The target was a DUF6538 domain-containing protein from Microvirga, possibly a single domain of it.

Target sequence: MVLKMASPWKDPKSGVFYLRVRVPTDLRAKVKGQTIGLPIGDKIVQAKAGETVKASLRTRDPREAKVRFSTALTALNDYWEAVRKGSQRLS

Starting nanobody, numbered sequentially along the chain: QVQLQESGGGLVQAGSSLRLACAATGSESIRRMMGWYRQAPGKQRGMVAIISYRGKAYYADSVKGRFTISRDNAKNTVYLQMNSLKPEDTATYYCHAYGFYVSGGGIEYPSYWGQGTQVTVSS

The two are predicted to dock like this:
């Protein structure tokens, strides 16, 4: 069902792959305008939450992009669940 | 503050196995993602394996089928079992931890690195 949204998107101009996923409807008001850091490669890539989250996977290699997408999406899904349950101390 | 302490590196022959461990202090703040990266001289640091708090693992293509990441949440430790080692696996291996805070003022994204442990594989 969500397989289309579970894969990297290639920017045709640069050849760079991106994570581009929809913010769940139930969270949109809570997270609108927040900046979310995602682990991509050995860096944290910042992305602003709007209707979607879009973040560079910092690679033109489709195999590397697939792994980076999956790990970043896992981090993002963990963030969505934390917001749904309210703020918790994770320090 | 989180500190990461790596262990288990060494010099081994090709075909051998090693098990790396990374123990984390202050573990509640890094409960989301932990993993291993490696850097050989003259190369960029690259992902080896990452494991989520719930146990989902991801691997670089070059290590799939040979390396296994696991975690023991009670001990706040992640492990990298490295089998069928090749000279190409020679590198400094760094433990990495990623987490976040969710607050009304924004989101903090702590990213912590260990000092590294050397793995050298001779032919």

All structures and outcomes described here are a model's predictions, and none has been checked by experiment.

The first candidate combined Tyr98Phe and Ile107Val in the nanobody's CDR3. Tyr98 had hydrogen-bonded to the backbone of target Gly37 and lain against Pro39 and Ile44, while Ile107 had touched target Tyr79. The pair was predicted to destabilize the complex greatly, and no reliable binding geometry emerged. Phenylalanine lacks tyrosine's hydroxyl, so a lost hydrogen bond was a plausible cause, although this candidate could not separate the two replacements.

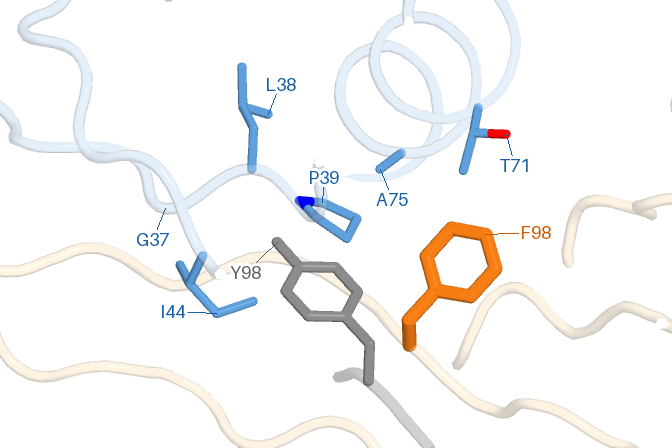
Tyr98Phe near target Gly37, Pro39 and Ile44, with the old side chain in gray, the new one in orange and target residues in blue. Each close-up shows one of several predicted models, with close polar atoms joined by dashes; some don't hold up in repeat predictions, and the text doesn't count them.

Tyr98Ser was then made alone, at the same contact with target Gly37, Pro39 and Ile44. By the model, this candidate was far less likely to bind than the parent sequence, still the starting design, and its position on the target was uncertain. Serine has a hydroxyl but is probably too short to reach the target backbone or cover the nearby nonpolar side chains.

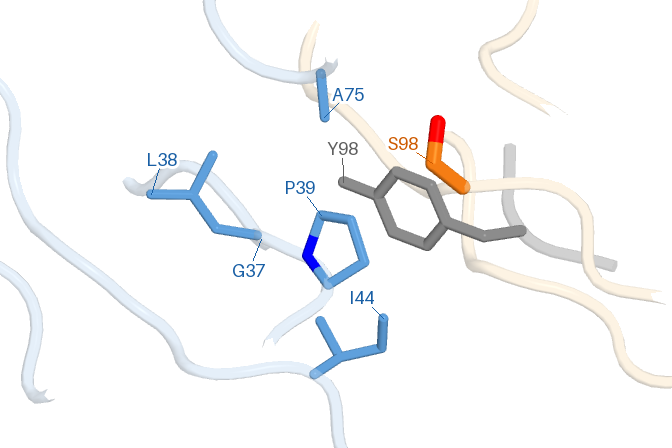
Tyr98Ser with target Gly37, Leu38, Pro39, Ile44 and Ala75.

Tyr101Pro changed a CDR3 residue that had no persistent contact with the target. The replacement was predicted to destabilize the complex, and the model could not place the nanobody with confidence. Proline restricts the backbone and may have distorted the loop, but no lost contact explained the result.

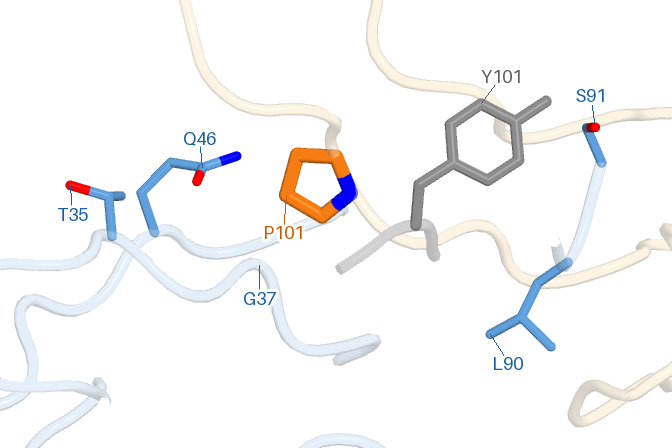
Tyr101Pro overlaid on the parent's pose, near target Thr35, Gly37, Leu90 and Ser91.

Tyr101Ile put a branched aliphatic side chain at the same position. This candidate was also less likely to bind, by the model, and had no dependable pose. Since two different replacements fared poorly, the tyrosine itself may have helped to shape CDR3.

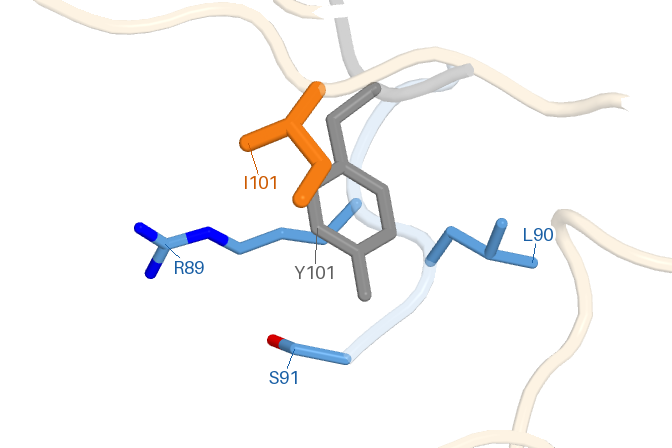
Tyr101Ile beside target Arg89, Leu90 and Ser91.

In CDR1, Ser29Lys replaced a small residue that had rested against Ser91, at the end of the target chain. The model predicted a less stable complex and left its arrangement unresolved. A long, positively charged side chain may have been hard to accommodate so near target Arg89.

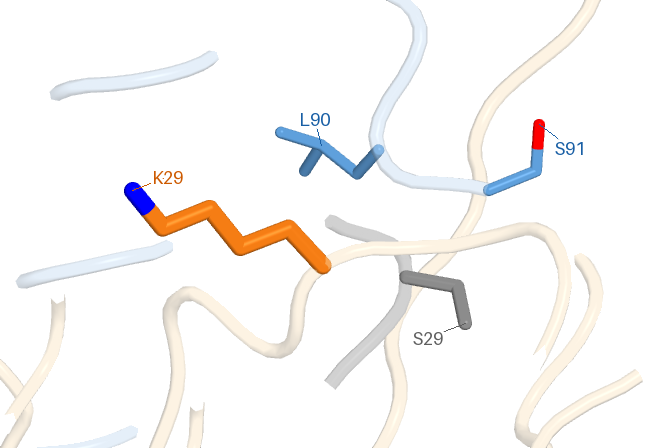
Ser29Lys overlaid on the parent's pose, with target Leu90 and Ser91.

Tyr109Gln altered a CDR3 residue that had hydrogen-bonded to the backbone of target Thr35 and covered Ile36 and Gly37. Binding became less likely, by the model, and no trustworthy pose was found. Glutamine can form hydrogen bonds, but it probably could not substitute for a flat ring lying on this target strand.

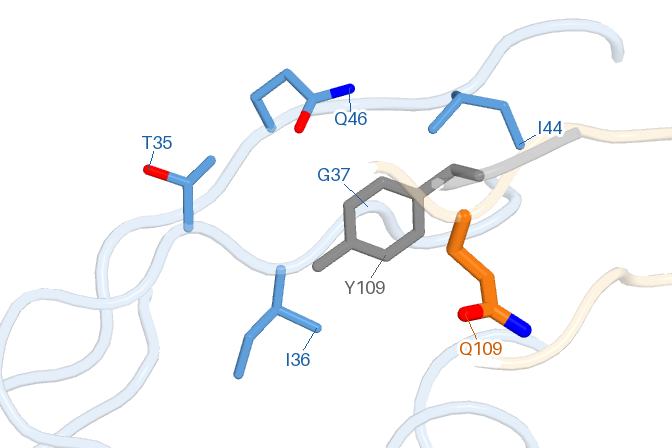
Tyr109Gln by target Thr35, Ile36 and Gly37.

Met33Pro affected a CDR1 residue that had packed against Thr71 and Thr74 on a target helix. A large destabilization was predicted, with no well-defined complex. Proline has neither methionine's reach nor a backbone NH, so it could have both removed packing and disturbed the nanobody's local fold.

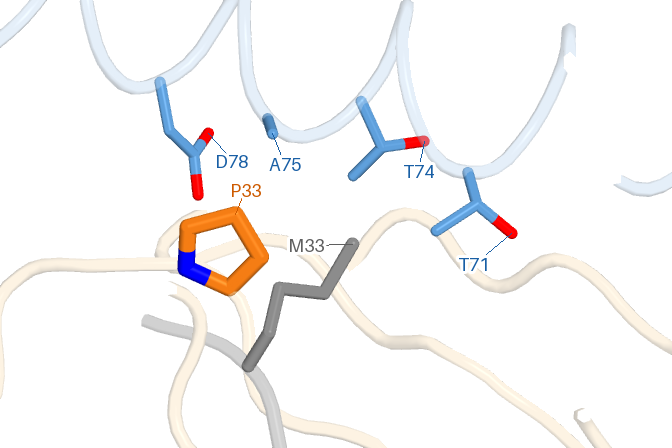
Met33Pro with target Thr71, Thr74, Ala75 and Asp78.

In CDR2, Ser52Asn replaced a residue that had only grazed target Thr74. This replacement was predicted to stabilize the complex, and the candidate became the parent sequence. Asn52 made no lasting target contact itself, but nanobody Met33 gained a contact with target Pro39, Ile50 with Thr74, and Tyr53 with Asp78. The benefit therefore seemed indirect, perhaps arising from a change in how the neighboring residues sat.

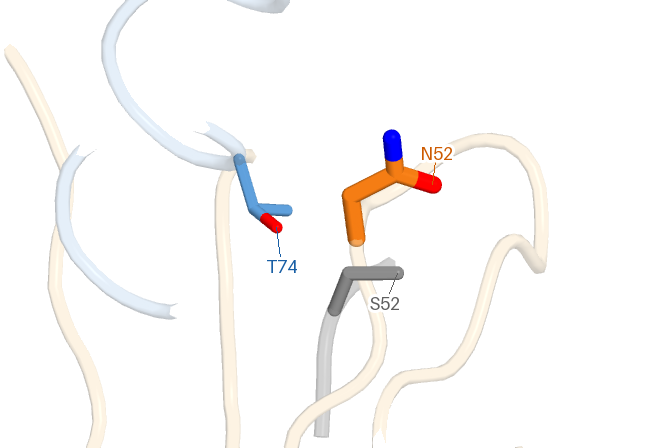
Ser52Asn beside target Thr74.

The next candidate carried Arg32Leu in CDR1 and Phe100Tyr in CDR3. In the new parent sequence, Arg32 formed a salt bridge with target Asp78, and Phe100 nestled among target Asp78, Tyr79, Ala82 and Leu90. The model rated the candidate much less likely to bind and gave it no reliable pose. Leucine could not keep the salt bridge, and tyrosine brought a polar group into a largely nonpolar site. Either could have contributed.

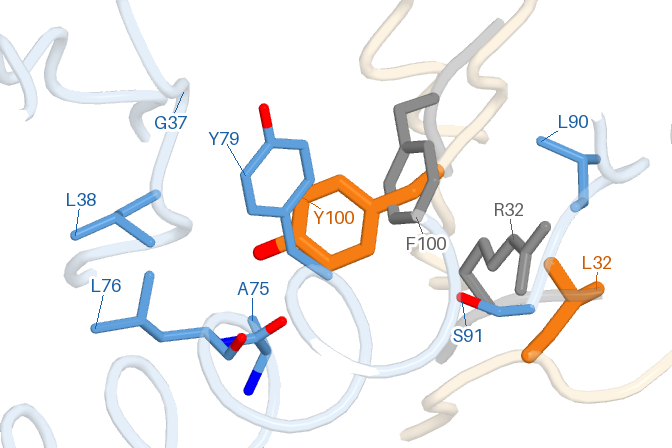
Phe100Tyr and Arg32Leu, with target residues including Ala75, Tyr79 and Leu90.

Arg54Gln in CDR2 was paired with Tyr98Met. Arg54 had formed a salt bridge with target Glu81 while lying near the like-charged Lys85. Tyr98 had bonded to the backbone of target Gly37 and touched Pro39, Ile44 and Ala75. Together the replacements were predicted to destabilize the complex severely, leaving the pose uncertain. Glutamine removed both an attraction and a repulsion, so its net effect was unclear. Methionine, like the earlier replacements at position 98, could not present a hydroxyl at the end of a rigid ring.

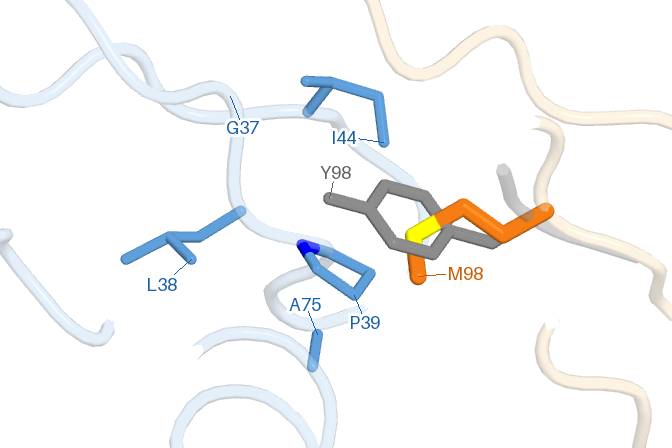
Tyr98Met overlaid on the parent's pose, with target Gly37, Pro39, Ile44 and Ala75.

Arg31Thr in CDR1 was combined with Val102Gln in CDR3. Arg31 had no regular partner on the target, whereas Val102 had leaned on target Leu90. By the model, binding was far less likely, and no convincing arrangement was obtained. A weaker nonpolar contact or altered loop shapes might have been responsible, but the contacts did little to explain so large an effect.

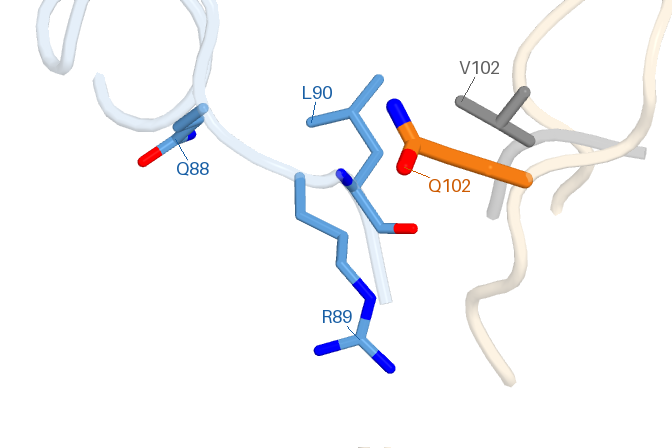
Val102Gln overlaid on the parent's pose, beside target Gln88, Arg89 and Leu90.

Tyr58Asn and Phe100Asp exchanged two aromatic residues for small polar ones. Tyr58, in CDR2, had packed against and hydrogen-bonded to target Ser70, and Phe100 had occupied the site formed by target Asp78, Tyr79, Ala82 and Leu90. The predicted destabilization was large, and the nanobody's placement was unreliable. Both replacements gave up packing surface, and Asp100 would have put a negative charge beside target Asp78, though their separate costs remained unknown.

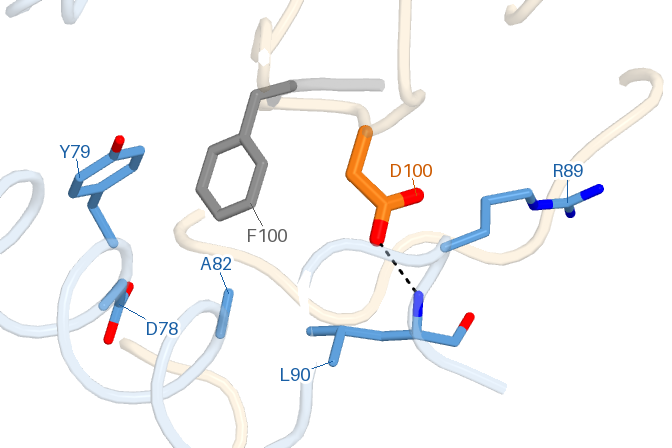
Phe100Asp among target Asp78, Tyr79, Ala82, Arg89 and Leu90.

Ser111Arg enlarged a CDR3 residue that had sat against target Ile44. This candidate was much less likely to bind, by the model, which settled on no clear pose. Arginine was probably too bulky for the space, and its charge would have been poorly matched to an isoleucine.

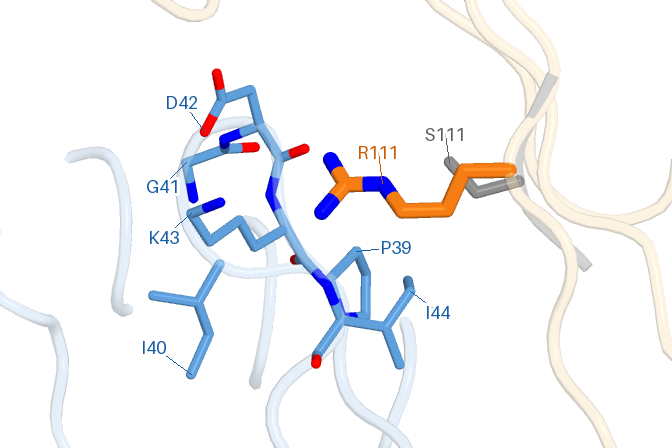
Ser111Arg overlaid on the parent's pose, along target Pro39 to Ile44.

Asn52Phe returned to the CDR2 position where asparagine had made no consistent target contact. It was predicted to stabilize the complex greatly and was carried into the parent sequence. The ring packed against target Thr74 and Ala75, and the pose shifted. Nanobody Tyr37, in the framework, regained its hydrogen bond to the backbone of target Gly41 and its packing against Gly41 and Asp42. Meanwhile, nanobody Met33 lost contact with target Thr74 and Ala75, and Ile50 with Thr74. Phenylalanine apparently took over this patch of helix, covering its methyl groups in a way that serine and asparagine could not.

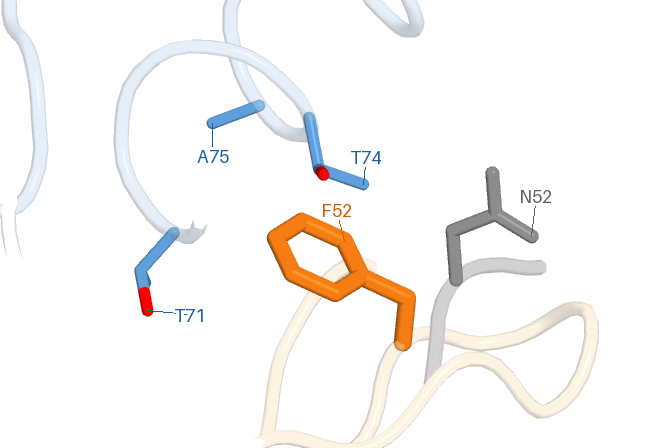
Asn52Phe with target Thr71, Thr74 and Ala75.

Glu28Ile in CDR1 was next combined with Phe100Tyr. Glu28 had only brushed target Leu90, and Phe100 now lay against target Asp78, Tyr79 and Ala82. The model predicted that the pair would destabilize the complex. Ile28 found no stable contact, while Tyr100 hydrogen-bonded to target Asp78, including its backbone, and still packed against Tyr79 and Ala82. Nanobody Ser29 also gained a contact with target Leu90. The new bonds may not have repaid the cost of removing water from the hydroxyl, although Glu28Ile could equally have caused the decline.

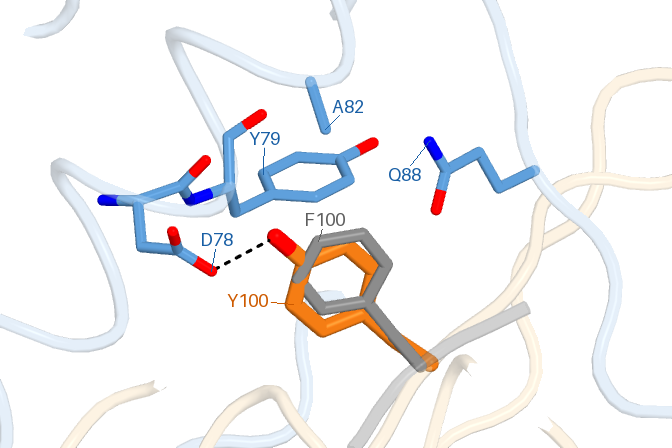
Phe100Tyr with target Asp78, Tyr79, Ala82 and Gln88.

Val102Arg and Tyr109Phe were made together in CDR3. The backbone of Val102 had hydrogen-bonded to target Gln88, and Tyr109 had bonded to the backbone of target Thr35 while covering Ile36 and Gly37. By the model, this candidate was more likely to bind, and it became the parent sequence. Arg102 formed a backbone-to-backbone hydrogen bond with target Leu90. Phe109 lost the Thr35 bond but kept the strand contacts and also reached target Tyr79. In addition, nanobody Tyr98 gained packing against target Ala75, and Phe100 against Leu90. Neither replacement could be credited alone, but comparison with Tyr109Gln suggested that the ring mattered more than the hydroxyl at position 109.

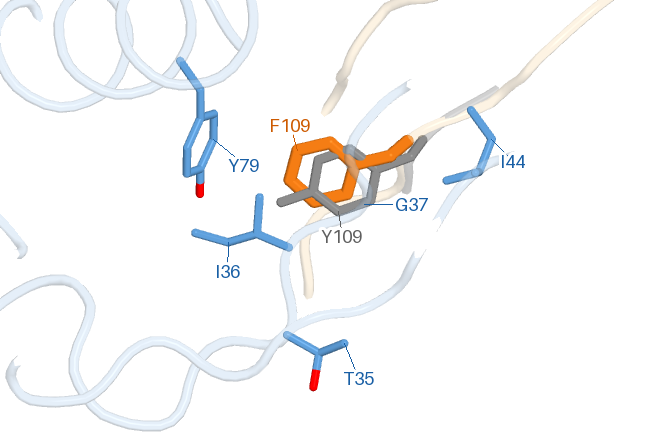
Tyr109Phe with target Thr35, Ile36, Gly37, Ile44 and Tyr79.

Ile107Val, on its own, shortened the CDR3 side chain that touched target Tyr79. Predicted stability was essentially unchanged, and the parent sequence was retained. Valine kept the Tyr79 contact, so the extra carbon seemed to matter little. This pointed to Tyr98Phe as the likelier source of the first candidate's loss, though the two tests used different parent sequences.

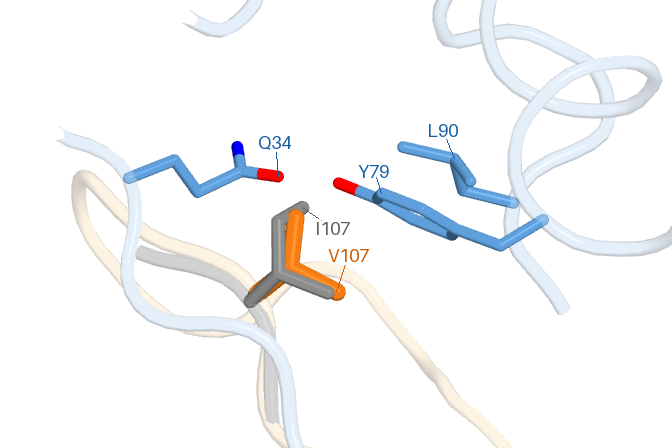
Ile107Val near target Gln34, Tyr79 and Leu90.

The best design overall carried Ser52Phe, reached by way of asparagine, together with Val102Arg and Tyr109Phe. By the model, it was far more likely to bind than the starting nanobody, and its interface was predicted with confidence.

Final sequence: QVQLQESGGGLVQAGSSLRLACAATGSESIRRMMGWYRQAPGKQRGMVAIIFYRGKAYYADSVKGRFTISRDNAKNTVYLQMNSLKPEDTATYYCHAYGFYRSGGGIEFPSYWGQGTQVTVSS

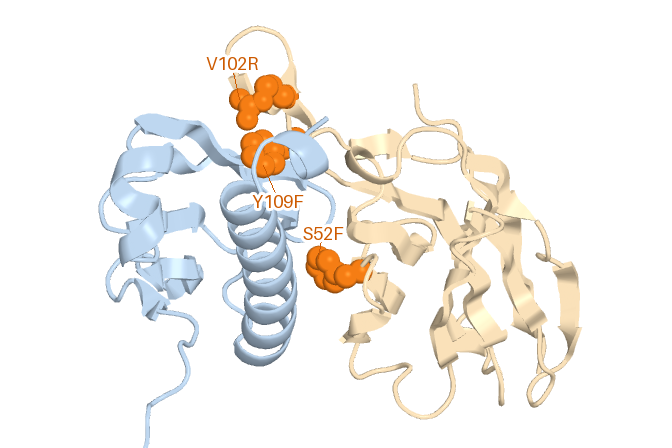
The whole final complex, with the target in pale blue, the nanobody in pale orange and the side chains that differ from the start as orange spheres.

Taken together, the predictions favored aromatic side chains laid across the target's helix and adjoining strands. Nanobody position 52 did best with phenylalanine over target Thr74 and Ala75, the largest gain from a single replacement. Position 98 favored tyrosine, whose ring could cover target Pro39 and Ile44 while its hydroxyl reached the Gly37 backbone. Position 109 appeared to need a ring on target Ile36 and Gly37, but no hydroxyl. Phe100, against target Tyr79, Ala82 and Leu90, and Tyr58, against Ser70, Thr71 and Thr74, seemed worth keeping, although they were changed only alongside other residues.

Around these rings, the favored design kept Met33 against target Pro39, an aliphatic residue at position 107 against Tyr79, and a backbone bond from Arg102 to Leu90. Salt bridges joined nanobody Arg32 to target Asp78 and framework Arg45 to Asp42, with nanobody Tyr37 and Trp113 packed beside the latter. Arg32 and Arg54 also lay near positive target residues, a possible cost that was never isolated.

The predictions disfavored long, charged side chains in place of the nanobody's serines at 29 and 111, proline at 33, and small or polar substitutes for the contacting rings. They also favored leaving Tyr101 in place, even though it had no consistent contact with the target when it was replaced.